Biochemist: An aspartate on a target loop sits among several binder arginines. The target is a WH1 domain-containing protein from Euteleostomi: MSGQPPQRRPTNVGSILLTSQENDALYAYLGKKCTTLSSAVVQVYAGDRNSSWKKRCCGVACLVKDISLRSYFIRVYDLKDGKNLFEQEFYNDFAIRFPRSYFLTFAGDASQMGLNFASEEEAKRFREVANDLLVKRQRKTGLMMILLKVQFNSERQNHKKNKRNPEKSHFKHLDF

The starting three-helix minibinder is: MSEEERRRAREEYFLTYARGRLKALFDRYRRDPTEEVLGRLFRRAARILEQARELLSPERAEALKEEVFRKLREVRS

This is the structural model for those sequences.
């Protein structure tokens, strides 16, 4: 559905499982600077190292374009009050898998994540939109990631600075 | 609404997002300090700090960077 004549007002895509009023509320929760490209009722699961799934919440998953953050997100909203129950940015190397037609998985910021879709048709549409976005996104390791690693590994940083002469290593042994 | 007020609102919106994300990332690493979780922490924090350089004033971006660097040194030990 196209909205406004400045011609590039994005059109929100709601869920067929929601009433018109529920979809309107969802769009209001997103705010003016966010557009959902695909929406679906889901249960959100988090995986652990024991290969088990724990249900975290239920809500409406939106594939959100956020112009303020200049990025795309999976955000899950509580329809009752608009609370953001779960959020995941499409980061570099982000990938999604569908082990089942109704179950999406991905490596989230905190853990492996799963979305259990109430509608297989909306899961299919969500997959198609997400994959289109992911095809267009690739990034290389940047300077900031290197700096963060240096901050974490300051002892190794000092060790590299001292990696010079074997004679210095022998003196360290003598200095005990 | 003035341009200055709009800029401040966008900056506060970003900072709310960034601080919440960073808290979750560091909390995860403290709970599960594996190499995989650490690598994810590096990648996501780097992305957030890159966004900060684009969306915040240089002063605020530097402050956020310093906060993240400090937290990295804290969880290292």
């Amino acid at each position: 559905m196209s909205g406004q004549p400045p011609q590039r007002r994005p059109t929100n895509v709601g869920s067929i499982l929601l009433t018109s009023q529920e979809n309107d509320a969802l769009y209001a929760y997103l705010g003016k600077k966010c557009t959902t490209l695909s929406s679906a009722v889901v249960q959100v699961y988090a995986g652990d190292r024991n290969s088990s799934w724990k249900k975290r919440c239920c809500g409406v998953a939106c594939l959100v374009k956020d112009i303020s953050l200049r990025s795309y997100f999976i955000r899950v909203y509580d329809l009752k009050d608009g609370k953001n129950l779960f959020e995941q940015e499409f980061y570099n190397d982000f990938a999604i898998r569908f082990p089942r037609s109704y179950f999406l998985t991905f490596a989230g910021d905190a853990s492996q994540m799963g979305l259990n879709f109430a509608s297989e048709e909306e899961a299919k549409r969500f997959r198609e939109v997400a994959n289109d976005l992911l095809v267009k996104r690739q990034r290389k390791t940047g300077l900031m990631m290197i700096l963060l690693k240096v901050q974490f590994n300051s002892e190794r940083q000092n060790h590299k600075k001292n990696k010079r002469n074997p004679e210095k290593s022998h003196f360290k042994h003598l200095d005990f | 609404m003035s341009e200055e007020e709009r800029r401040r609102a966008r900056e506060e919106y970003f900072l709310t997002y960034a601080r919440g994300r960073l808290k979750a990332l560091f909390d995860r690493y403290r709970r599960d300090p594996t190499e995989e979780v650490l690598g994810r922490l590096f990648r996501r924090a780097a992305r957030i700090l890159e966004q900060a350089r684009e969306l915040l004033s240089p002063e605020r971006a530097e402050a956020l960077k310093e906060e993240v660097f400090r937290k990295l040194r804290e969880v290292r030990s």

Structural biologist: Every structure and change in binding here is computed, not measured. Edited residues are the binder's; the partners they touch are the target's.

Biochemist: What does p.Tyr13Phe/p.Leu38Val/p.Glu54Asp/p.Leu72Ala do?

Structural biologist: Tyr13 hydrogen-bonds to Asp66, Leu38 and Leu72 meet Phe152 and Leu148, and Glu54 grazes Arg70. The mutant scores below the start. It has no reliable placement, so blaming the lost hydroxyl or smaller side chains is conjecture.

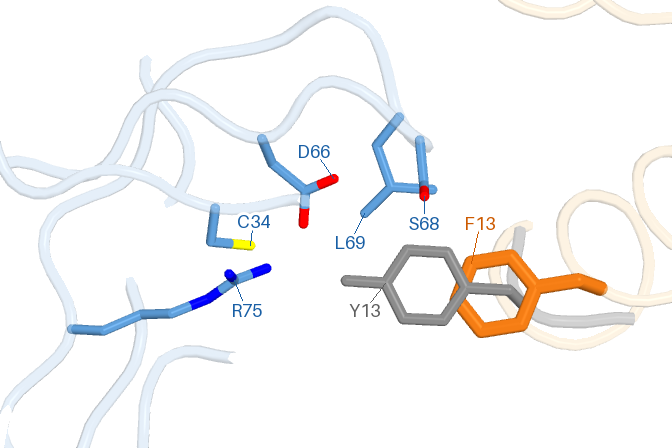
Binder edit p.Tyr13Phe, old side chain gray and new orange, with target Asp66, Ser68 and Leu69 in blue. Here and below, any dashes link polar atoms that lie close in one sampled model; the discussion ignores those that don't recur across predictions.

Biochemist: And p.Arg40Asn/p.Phe42Leu/p.Gln51Arg/p.Lys65Met?

Structural biologist: The originals touch Asp109, the Met145–Phe152 helical face, Leu69 and Met144, respectively. Predicted binding is essentially unchanged, so the start stays. Arg51 pairs with Glu89 while Leu42 covers less helix, perhaps an even trade.

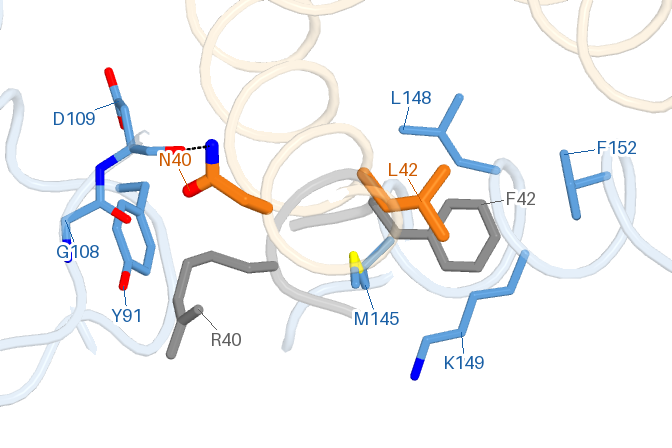
Edits p.Phe42Leu/p.Arg40Asn with target Asp109, Met145 and Leu148.

Biochemist: What about p.Arg47Glu, in helix 2?

Structural biologist: Arg47 forms a salt bridge with Glu89 but lies near Arg137 and Arg139. The mutant comes out far ahead in the prediction and becomes the parent sequence. Glu47 rests against Tyr91, Asn92 and Thr141, hydrogen-bonding to Asn92's backbone. Relief of repulsion between positive charges probably contributes too.

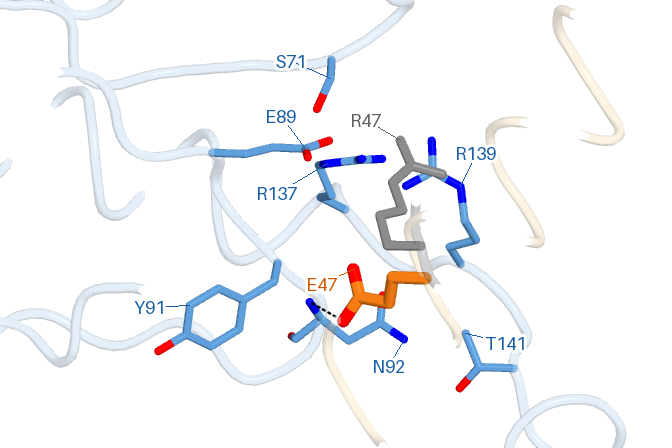
Edit p.Arg47Glu with target Glu89, Asn92, Arg137 and Arg139.

Biochemist: How does p.Tyr13Phe/p.Glu74Leu/p.Arg76Gln fare?

Structural biologist: Tyr13 bonds to Asp66, Arg76 bonds to Gln151's backbone, and Glu74 lacks a regular partner. This scores far below the parent sequence. Gln76 finds Phe152's backbone instead, but Phe13 has no hydroxyl to offer Asp66, a plausible cost.

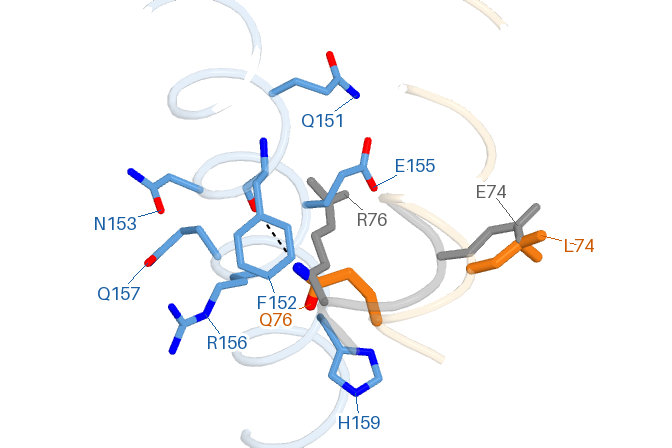
Edits p.Arg76Gln/p.Glu74Leu with target Gln151, Phe152 and Arg156.

Biochemist: And p.Arg21Lys/p.Arg40His/p.Gln51Lys/p.Lys65Met?

Structural biologist: Arg21 pairs with Asp109, Arg40 now only brushes Tyr91, Gln51 bonds to Leu69's backbone, and Lys65 touches Met144. The set is predicted to improve binding and is carried forward. Lys21 and Met65 keep those partners, His40 hydrogen-bonds to Asp109, and Lys51 adds a salt bridge to Glu89, despite nearby Arg139. Engaging both acids may explain the gain, though no edit is isolated.

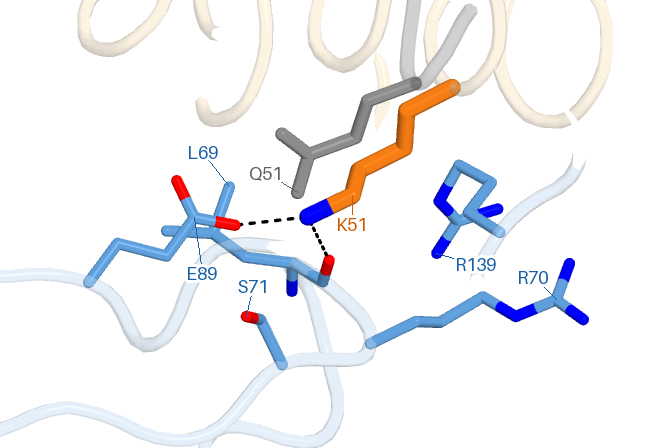
Edit p.Gln51Lys with target Leu69, Glu89 and Arg139.

Biochemist: What of p.His40Arg/p.Phe42Leu/p.Glu47Arg/p.Lys51Leu?

Structural biologist: These positions hold Asp109, the target helix, Asn92 and Glu89, respectively. The mutant underperforms heavily in silico. Arg47 regains Glu89 but again faces Arg139, and Leu51 cannot form a salt bridge. Together they probably undo the improved charge matching.

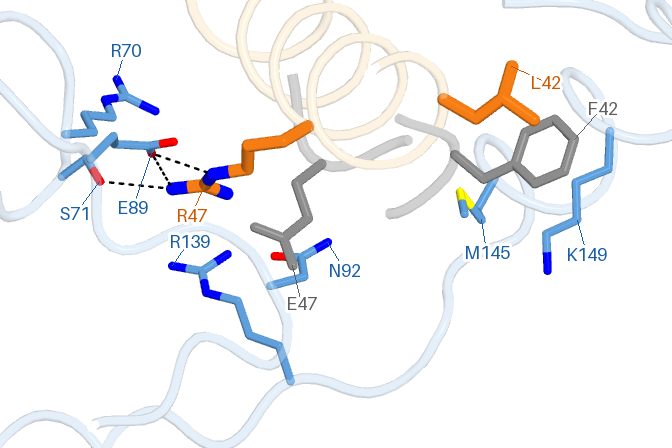
Edits p.Glu47Arg/p.Phe42Leu with target Glu89, Arg139 and Met145.

Biochemist: And p.Tyr17Phe/p.Glu50Leu/p.Lys51Phe?

Structural biologist: Tyr17 and Lys51 both engage Glu89, while Glu50 lies against Thr141 and Met144. This is predicted to impair binding severely. No dependable bound arrangement emerges; one possible cause is that neither phenylalanine can hydrogen-bond to Glu89.

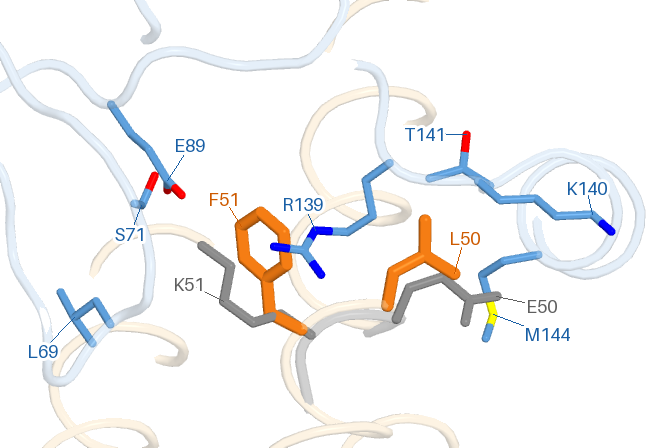
Edits p.Lys51Phe/p.Glu50Leu, laid onto the earlier design's pose, with target Glu89, Thr141 and Met144.

Biochemist: What does p.Ala24Ile do, in helix 1?

Structural biologist: Ala24 makes no lasting contact. The mutant scores level with the parent sequence and is not kept. Ile24 reaches Asp109 and Ala110, but that extra contact apparently adds little alone.

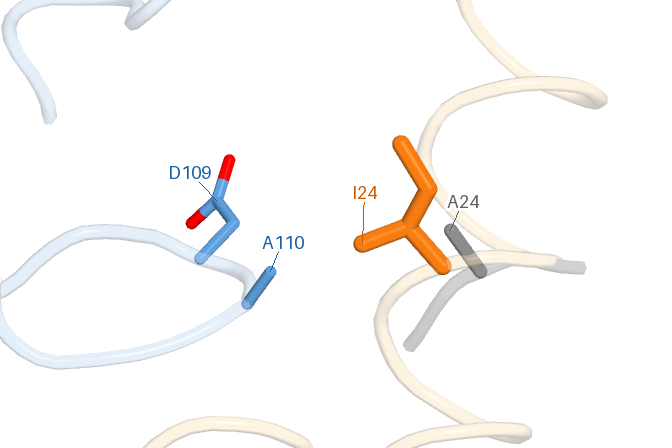
Edit p.Ala24Ile with target Asp109 and Ala110.

Biochemist: And p.Tyr17Lys/p.Phe42Trp/p.Glu54Arg/p.Arg76Thr?

Structural biologist: Tyr17 touches Leu69, Phe73 and Glu89; Glu54 pairs with Arg70 and Arg139; Phe42 and Arg76 share Phe152. The mutant comes out far behind in the prediction. The binder shifts, Lys17 turns to Glu87, and Arg54 loses both salt bridges. Ring loss and charge reversal are both plausible causes.

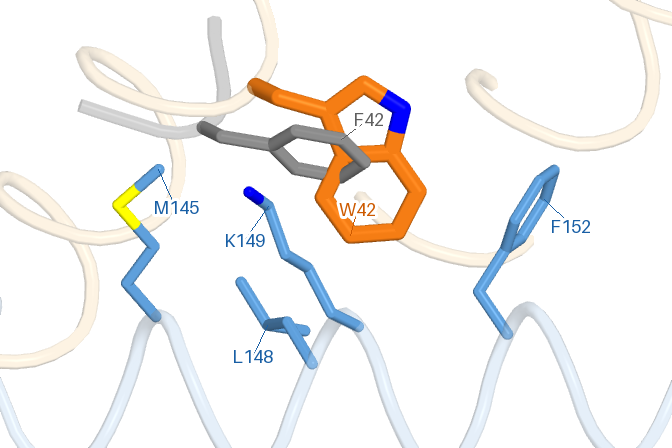
Edit p.Phe42Trp with target Leu148, Lys149 and Phe152.

Biochemist: How about p.Tyr29Arg/p.Asp32Gln/p.Ala46Tyr/p.Leu72Asp?

Structural biologist: Tyr29 meets Phe152, Ala46 nestles against Thr141, Met144 and Met145, Leu72 meets Leu148, and Asp32 is unengaged. This scores below the parent sequence. Tyr46 reaches Leu148, but Arg29 and Asp72 largely let go, suggesting that charges there suit the hydrophobic face poorly.

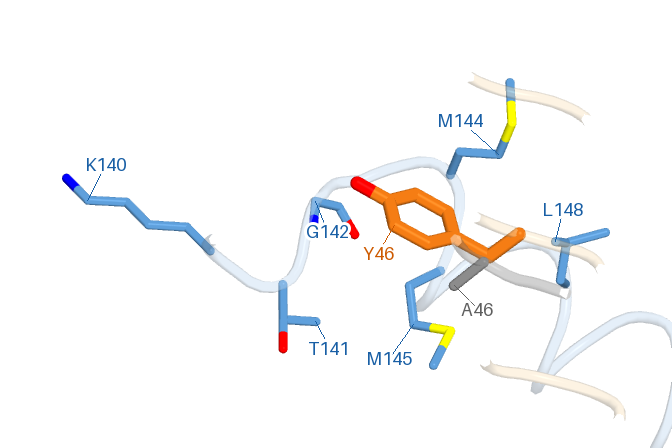
Edit p.Ala46Tyr with target Met144, Met145 and Leu148.

Biochemist: And p.Leu25Lys/p.Asp32His/p.Leu72Gln/p.Val75Ile?

Structural biologist: Leu25 touches Asp109, Leu72 covers Leu148 and Gln151, Val75 skims Phe152, and Asp32 is free. The set is predicted to impair binding greatly. Lys25 disengages, while Gln72 bonds to Leu148's backbone and joins Ile75 on Phe152. These contacts seemingly cannot replace the leucines' packing.

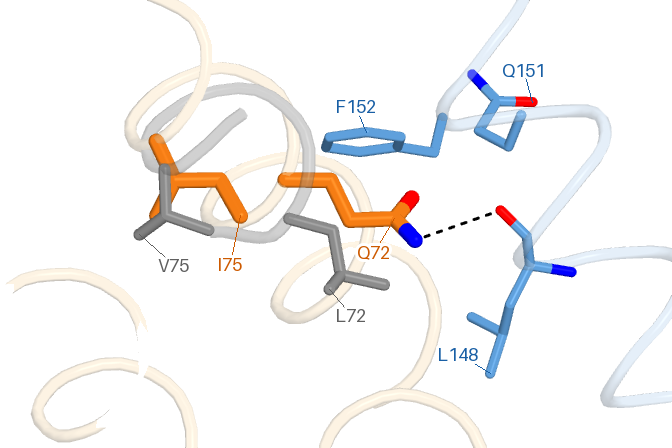
Edits p.Leu72Gln/p.Val75Ile with target Leu148, Gln151 and Phe152.

Biochemist: What happens with p.Glu54Pro?

Structural biologist: Glu54, in helix 2, bridges Arg70 and Arg139. The mutant underperforms in silico. Proline merely grazes Arg70, so the lost charge pairing probably matters; lacking a backbone amide hydrogen, it may also disturb the helix.

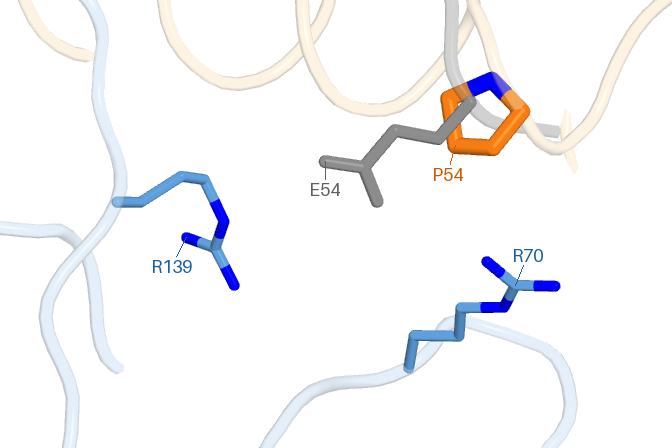
Edit p.Glu54Pro with target Arg70 and Arg139.

Biochemist: And p.Lys21Tyr/p.His40Tyr/p.Phe42Met/p.Arg73Leu?

Structural biologist: Lys21 and His40 hold Asp109, Phe42 lies along the target helix, and Arg73 hydrogen-bonds to Gln151. This comes out behind in the prediction. Both tyrosines bond to Asp109, but position 21's salt bridge and position 73's hydrogen bond disappear, which may account for the decline.

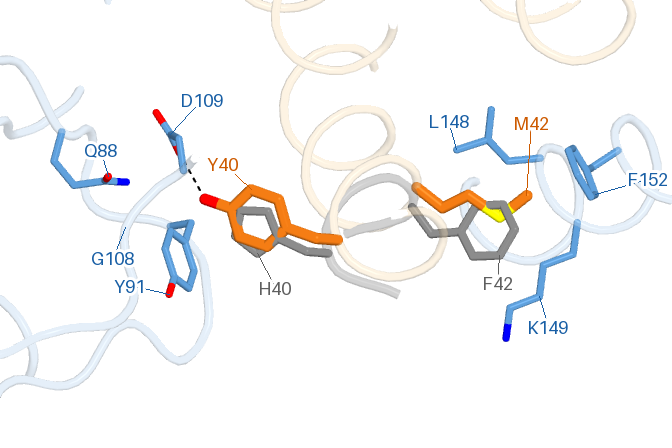
Edits p.Phe42Met/p.His40Tyr with target Tyr91, Asp109 and Phe152.

Biochemist: What about p.Arg10Trp/p.Tyr13Thr/p.Leu49Met/p.Arg73Lys?

Structural biologist: Arg10 has no consistent partner; the others meet Asp66, Met144 and Gln151, respectively. The mutant scores below the parent sequence. Trp10 gains Arg70 and Met49 adds Leu148, but the shorter Thr13 and Lys73 lose their hydrogen bonds, possibly outweighing that packing.

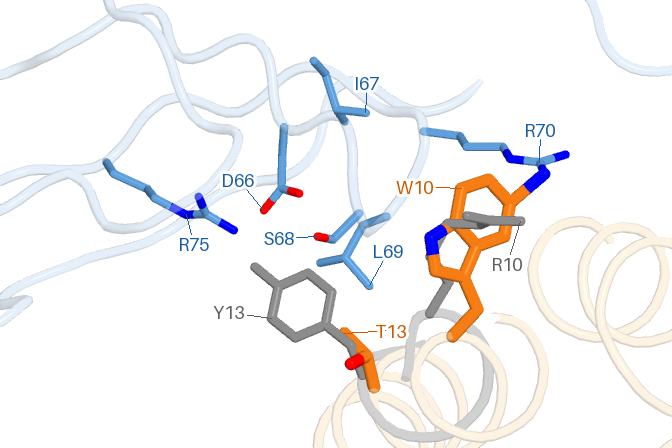
Edits p.Tyr13Thr/p.Arg10Trp with target Asp66, Leu69 and Arg70.

Biochemist: And p.Lys21Arg/p.Ala24Ile/p.Phe42Leu?

Structural biologist: Lys21 pairs with Asp109, Ala24 is unengaged, and Phe42 touches Met145, Leu148, Lys149 and Phe152. The mutant outperforms the parent sequence in silico and replaces it. Arg21 bridges both Glu87 and Asp109, Ile24 meets Asp109 and Ala110, and Leu42 keeps only Met145. Since p.Ala24Ile alone is neutral, arginine's broader reach is an appealing explanation, though it is not tested separately.

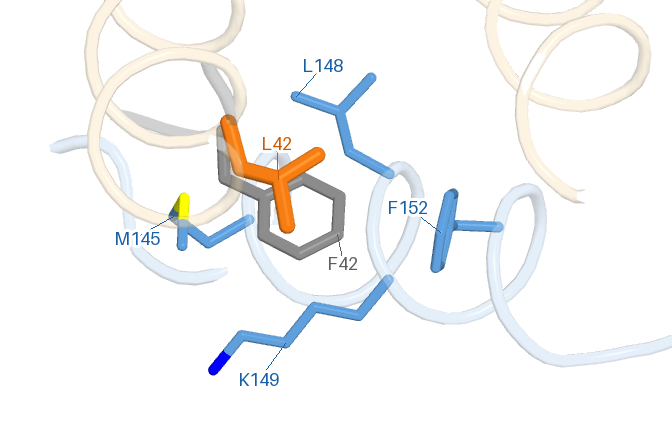
Edit p.Phe42Leu with target Met145, Leu148, Lys149 and Phe152.

Biochemist: How does p.Phe14Gln/p.Arg28Gln/p.Thr34Ile/p.Leu55Asn fare?

Structural biologist: Phe14 and Leu55 cover Leu69, Arg28 bonds to the Gly108–Ala110 backbone, and Thr34 brushes Arg49. This scores far below the parent sequence. Gln14 and Asn55 find hydrogen bonds and Ile34 leans on Arg49, but Gln28 loses the backbone grip. That loss and the reduced hydrophobic cover on Leu69 are likely costs.

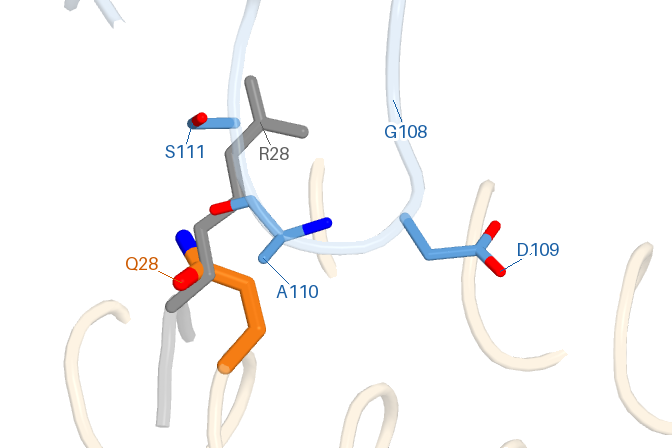
Edit p.Arg28Gln with target Gly108, Asp109 and Ala110.

Biochemist: Which design is best overall?

Structural biologist: The one carrying p.Ala24Ile/p.Arg40His/p.Phe42Leu/p.Arg47Glu/p.Gln51Lys/p.Lys65Met, with Arg21 restored. It scores far above the start, and its interface is confidently predicted: MSEEERRRAREEYFLTYARGRLKILFDRYRRDPTEEVLGHLLRRAAEILEKARELLSPERAEALMEEVFRKLREVRS

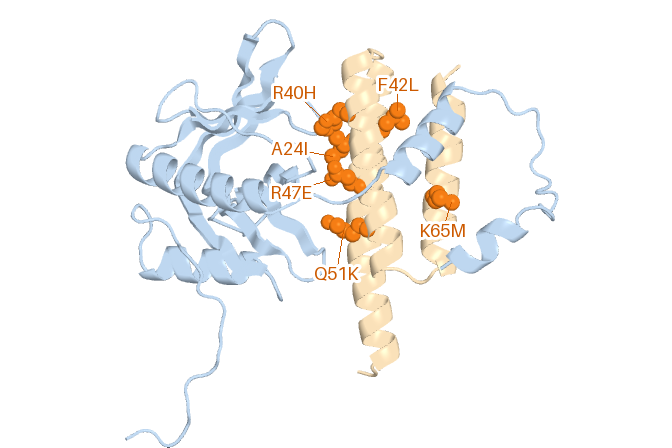
The final complex, target pale blue and binder pale orange, with side chains that differ from the start as orange spheres.

Biochemist: So what does this target want?

Structural biologist: The predictions favor locally matched charges. Single edits give the clearest evidence, supporting binder glutamates at 47 and 54, near target Arg139. Combined edits suggest binder Arg21, His40 and Lys51 for the target's acidic Glu87, Glu89 and Asp109, tyrosines at 13 and 17 for hydrogen bonds to Asp66 and Glu89, and Arg28 for the target loop's backbone.

They also favor hydrophobic binder residues at 14 and 55 against Leu69, and at 29, 38 and 72 against Leu148 and Phe152, while leucine suffices at 42. Avoid arginine at 47, proline or positive charge at 54, and small or polar replacements for Leu72.